# Antibody edits against a hemerythrin-like domain-containing protein

Target, a hemerythrin-like domain-containing protein from Rhodocyclales: MDSTHREFVDQAVAVGKASDTEFPALFAALVEHTRQHFEHENELMRTYDFPARAEHEHEHQRILDEMDHLAQRVANGRIGMARAYVEGVPIWFANHLATMDTDLAAYLKRQRG

Starting antibody Fv, with heavy (HC) and light (LC) chains each numbered sequentially: VH: EVQLVESGPSLVKPSQTLSLTCSVTGDSITKRYWNWIRKFPGNKLEFMGYIKEFGSTFYKPSLKSRISITRDTSKNQYFLQLNSVTAEDTATYYCARSNSRGILLWGSFDYWGQGTSVTVSS VL: DIQMTQTTSSLSASLGDGITISCRASQDIHKFLNWYQQKPDGTVKLLIYYSQFLYSGVPSRFSGSGSGTDYSLTISNLEQEDIATYFCQQYLQLPWTFGGGTKLEIK

Every structure and binding outcome here comes from computation rather than experiment.

## The CDR3 loops and their neighbours

Q: True or false: a mutant with HC I103L and LC L92R would outperform the starting design, our initial reference.

A: False, it is predicted to underperform badly. In the reference, HC I103 rests against target Y85 and W92 and hydrogen-bonds to E66 through its backbone, while LC L92 contacts target N95 and H96. The mutant cannot be placed reliably, so the cause is unclear.

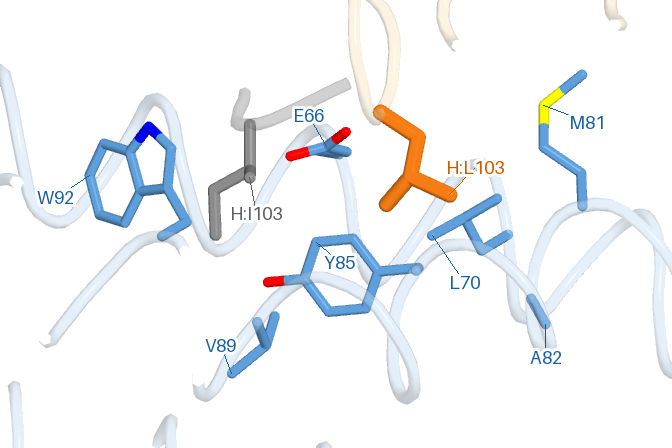
HC I103L overlaid on the reference pose near target E66, Y85 and W92, with the old side chain gray, the new orange and target residues blue. Throughout, dashed lines are the polar contacts of just the one model drawn; the description keeps to bonds found in a majority of the models.

Q: Would you expect HC Y33S and HC G102N to destabilise the complex?

A: Yes, severe destabilisation is predicted. HC Y33 in CDR-H1 hydrogen-bonds to target E59, and HC G102 grazes target R62 and E66. Serine may be too short to reach E59, but no dependable pose confirms this.

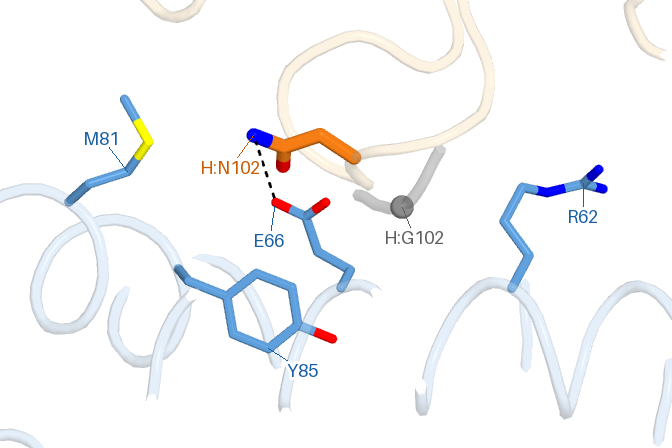
HC G102N beside target R62 and E66.

Q: Would HC F54L, HC S56N, LC F32E and LC Y91R help or hurt the interaction?

A: Hurt, greatly, in the prediction. Originally HC F54 and S56 engage the target helix around E55, LC F32 covers target G88, I91 and W92, and LC Y91 skims target H96. New charges may suit the largely nonpolar I91 patch poorly, though the mutant's placement is uncertain.

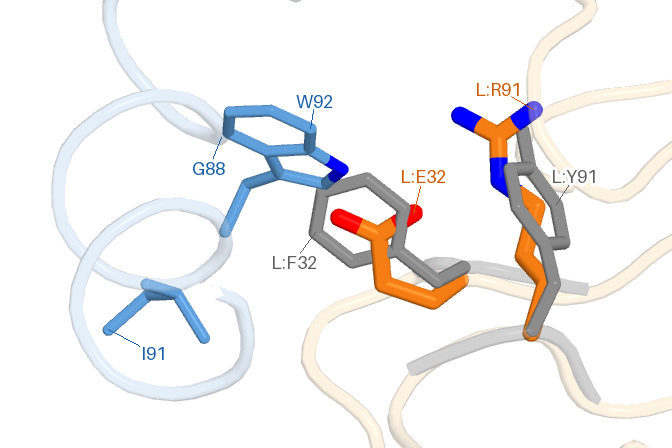
LC F32E and Y91R overlaid on the reference pose near target G88, I91 and W92.

Q: Do HC G102S and LC L92V make this a better binder?

A: Yes, a better one is predicted, and it becomes the reference. HC S102 hydrogen-bonds to target E66, plausibly helping by offering a hydroxyl that glycine lacks. LC V92 trades leucine's packing against target N95 and backbone bond to H96 for a backbone bond to N95. Elsewhere, HC I103 gains target V89 and LC F32 loses target W92. Neither edit can be credited alone.

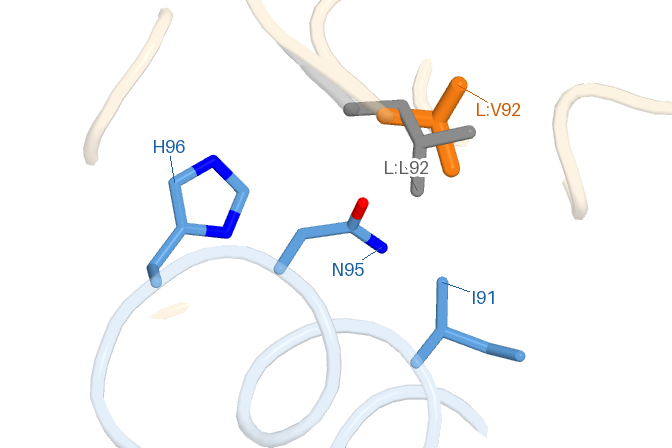
LC L92V beside target I91, N95 and H96.

Q: True or false: HC W106E would outperform the reference.

A: True, it is predicted to bind better and is carried forward. This CDR-H3 tryptophan lay against target W92 and H96, whereas glutamate hydrogen-bonds to W92. A polar partner for the target's indole NH may be worth more here than aromatic bulk.

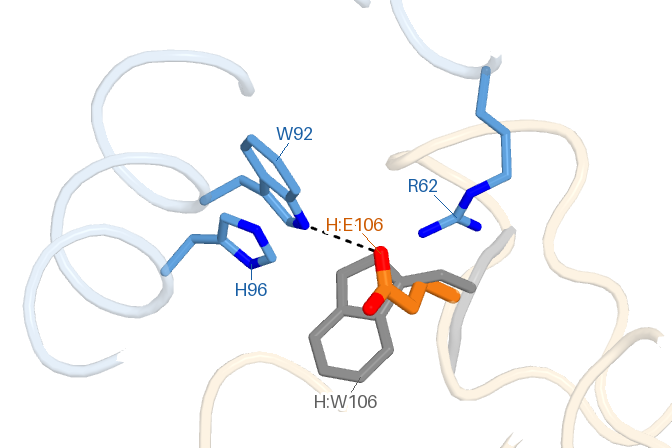
HC W106E among target R62, W92 and H96.

Q: Would you expect HC R101D, HC S102A, LC Y49K and LC Y50S to destabilise the complex?

A: Yes, the modelled complex is far less stable. HC R101 and framework residue LC Y49 make only glancing contact. However, HC S102 bonds to target E66, and LC Y50 meets target A84 and bonds to E87. Losing those interactions could explain the drop, but no trustworthy pose emerges.

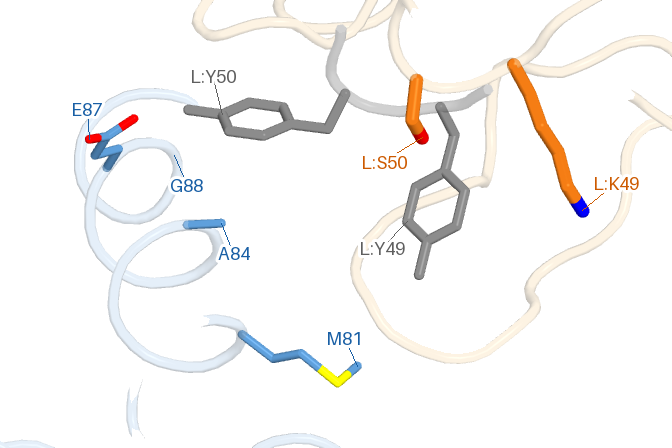
LC Y50S and Y49K near target M81, A84 and E87.

Q: Would HC I103T and LC F32L help or hurt?

A: They are predicted to hurt badly. HC T103 adds a hydrogen bond to target E66 but loses V89. In CDR-L1, LC L32 leaves target G88 and only brushes I91. HC E106 also loses its bond to target W92. The added polar contact apparently cannot repay these losses.

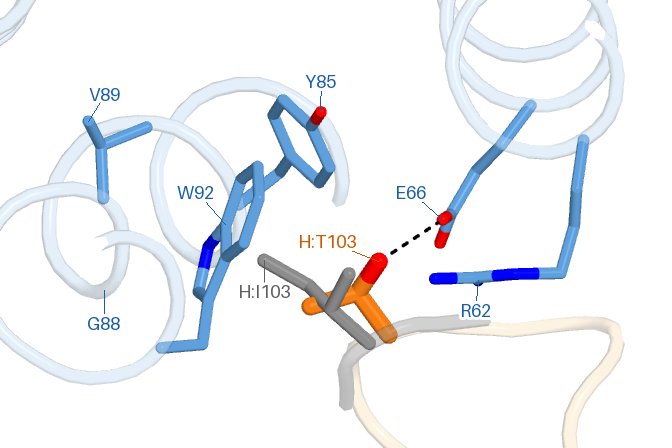
HC I103T among target E66, Y85, V89 and W92.

## CDR-H2 and the surrounding loops

Q: Do HC R32N, HC K52R, HC S56R and LC Q52R make a better binder?

A: Yes, predicted binding improves, and this mutant becomes the reference. HC K52 and S56 had only marginal contact with target E55. Now HC R52 forms a salt bridge with target E59, despite lying near the positive R62, and HC R56 forms one with target E55. HC position 32 stays out of steady contact, and LC R52 merely approaches the surface. Long cations reaching an acidic helix are the likeliest explanation, although no edit is isolated.

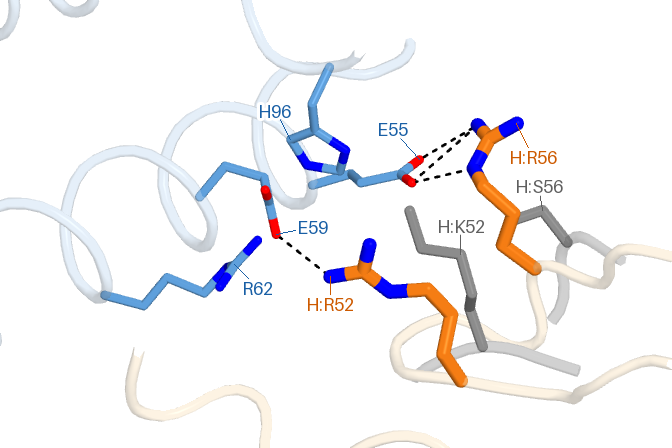
HC K52R and S56R near target E55, E59 and R62.

Q: True or false: HC E53Y, HC F54R, HC R101W and LC F32N would together outperform the reference.

A: False, predicted binding is far weaker. HC Y53 keeps target H58 and adds a hydrogen bond to E59, while HC position 101 remains peripheral. But HC R54 loses target H58, and LC N32 gives up packing against target G88 and I91. Removing the phenylalanine rings may outweigh the gains.

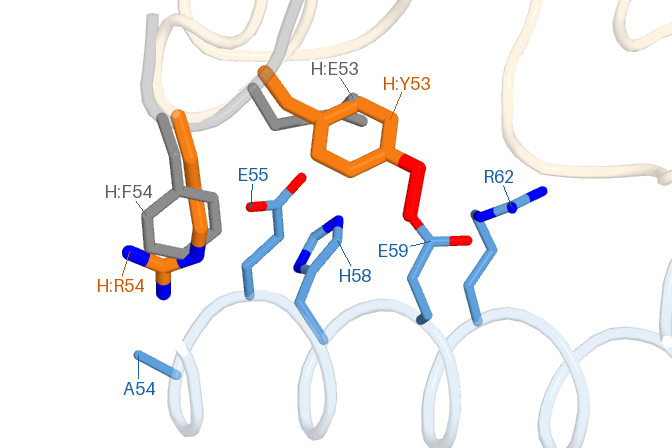
HC F54R and E53Y beside target E55, H58 and E59.

Q: Would you expect HC R56S, HC S102F, HC E106F and LC R52K to destabilise the complex?

A: Yes, a large loss of stability is computed. HC F102 nestles against target E66, L70, M81 and Y85, and HC F106 against target W92 and H96, while LC K52 makes no lasting contact. Gone are the salt bridge from HC R56 to target E55, the bond from HC S102 to target E66, and HC E106's bond to target W92 and salt bridge with R62, which the current reference has. Extra packing seems a poor substitute.

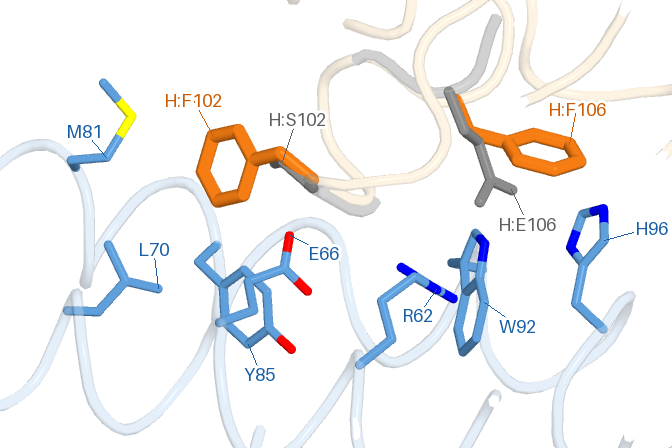
HC S102F and E106F among target R62, E66, Y85 and W92.

Q: Would HC F54Y and HC R101S help or hurt?

A: Neither, really: predicted binding is about the same, so the reference stands. Tyrosine covers target A54, E55 and H58 as phenylalanine does, suggesting that the ring is what counts. HC position 101 hardly engages the target either way.

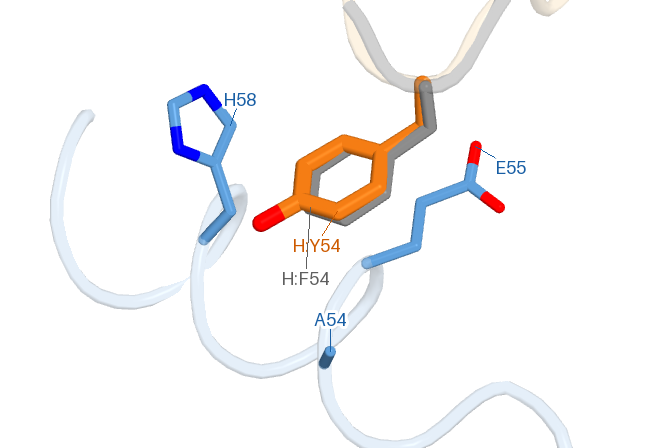
HC F54Y beside target A54, E55 and H58.

Q: Do HC F54L, HC S102P, LC Y49R and LC Y50H make a better binder?

A: No, a much worse one is predicted. HC L54 loses target A54, and HC P102 touches target E66 without hydrogen bonding. LC H50 loses tyrosine's bond to target E87, and LC R49 loses a faint contact with target M81. CDR-H3 contacts also shift from target V89 toward H96. The blame cannot be divided among the edits.

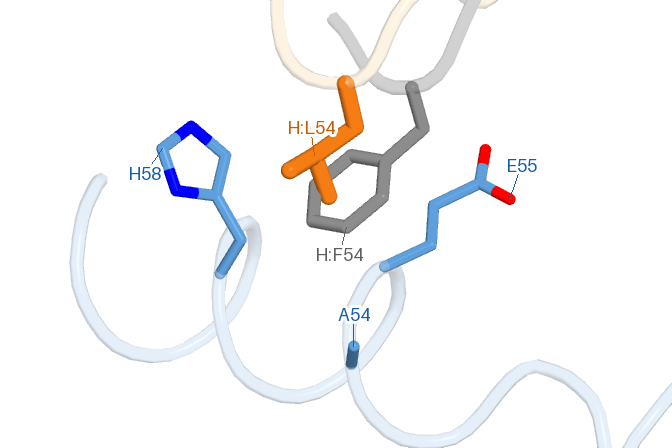
HC F54L beside target A54, E55 and H58.

## Around target R62 and W92

Q: True or false: HC I103L with HC L104I would outperform the reference.

A: False, it is expected to underperform. HC L103 keeps the backbone bond to target E66 but loses V89, and HC I104 loosens the contact with target A84. Because these residues are isomers, shape probably matters beyond hydrophobicity.

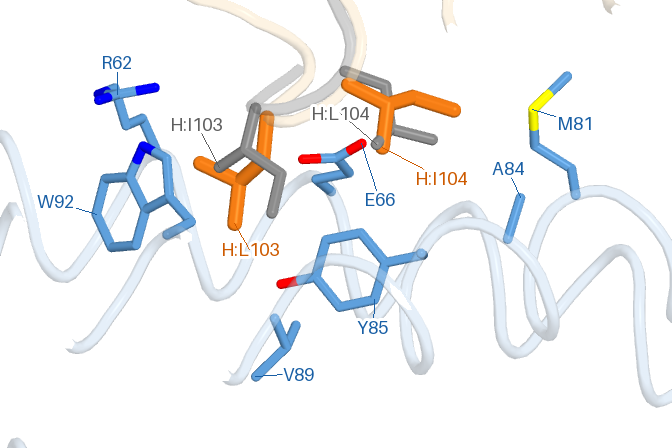
HC I103L and L104I near target A84, Y85, V89 and W92.

Q: Would you expect HC E53Y and LC V92Y to destabilise the complex?

A: Yes, lower stability is predicted. HC Y53 keeps target H58 and adds hydrogen bonds to E59 and R62, but HC R52 switches its salt bridge from target E59 to E55. LC Y92 swaps the backbone bond to target N95 for contact with I91. These mixed changes do not clearly explain the decline.

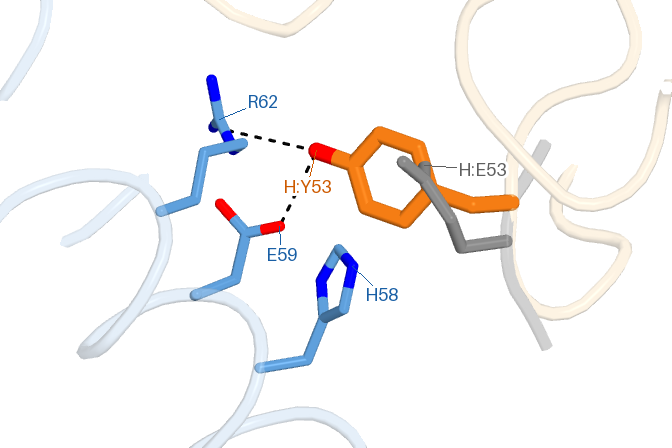
HC E53Y beside target H58, E59 and R62.

Q: Would HC E106R help or hurt?

A: Hurt, according to the prediction. Arginine still lies against target W92 but loses the hydrogen bond, and puts a positive charge beside target R62, where glutamate formed a salt bridge. It pairs with target E59, which HC R52 loses. An acid therefore seems the better fit.

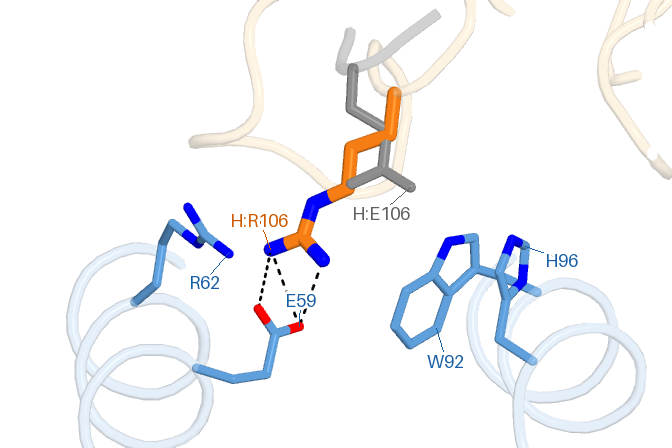
HC E106R among target E59, R62 and W92.

Q: Do HC E53S, HC I103V, LC F32L and LC R52K make a better binder?

A: No, modelled binding is far worse. HC S53 scarcely reaches target H58, HC V103 loses target V89, and LC L32 keeps target I91 but loses G88. LC K52 drifts out of contact. Smaller side chains probably leave the interface underfilled.

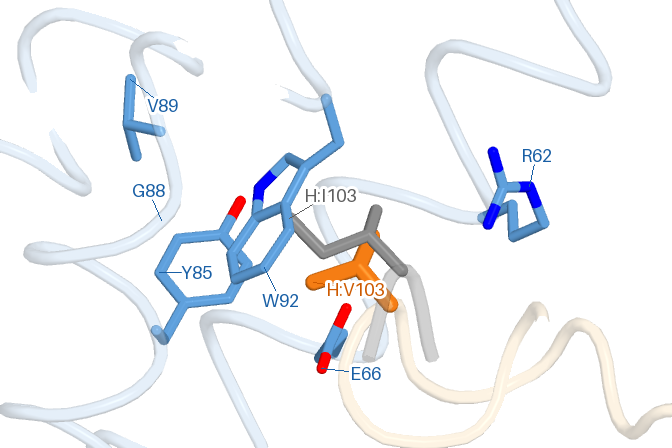
HC I103V among target Y85, V89 and W92.

## What this target wants

The best design carries HC R32N, K52R, S56R, G102S and W106E, plus LC Q52R and L92V. It is predicted to bind far better than the start, with a confidently modelled interface.

Its sequence: VH: EVQLVESGPSLVKPSQTLSLTCSVTGDSITKNYWNWIRKFPGNKLEFMGYIREFGRTFYKPSLKSRISITRDTSKNQYFLQLNSVTAEDTATYYCARSNSRSILLEGSFDYWGQGTSVTVSS VL: DIQMTQTTSSLSASLGDGITISCRASQDIHKFLNWYQQKPDGTVKLLIYYSRFLYSGVPSRFSGSGSGTDYSLTISNLEQEDIATYFCQQYVQLPWTFGGGTKLEIK

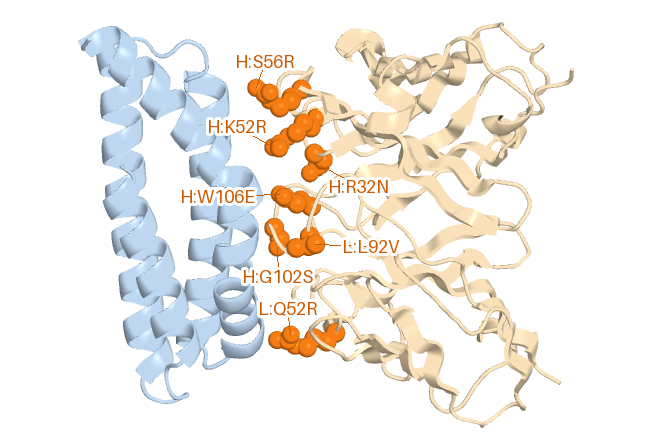
The whole final complex, with the target pale blue, the binder pale orange and side chains changed from the start as orange spheres.

The predictions favour complementary polar groups along the target's E55 to E66 helix: arginines at HC 52 and 56 for target E59 and E55, and serine at HC 102 for target E66. Glutamate at HC 106, facing target R62 and W92, has the clearest support, since that position is tested alone.

On the helix spanning target M81 to W92, they favour closely fitted hydrophobic side chains: isoleucine at HC 103, leucine at HC 104 and phenylalanine at LC 32. LC Y50 and K31 supply partners for target E87. Over target H58, HC 54 accepts phenylalanine or tyrosine.

They disfavour a positive charge at HC 106. On the less direct evidence of combined edits, they also disfavour reshaping HC I103, removing the rings at HC 54, LC 32 or LC 50, and trading matched polar contacts for bulk.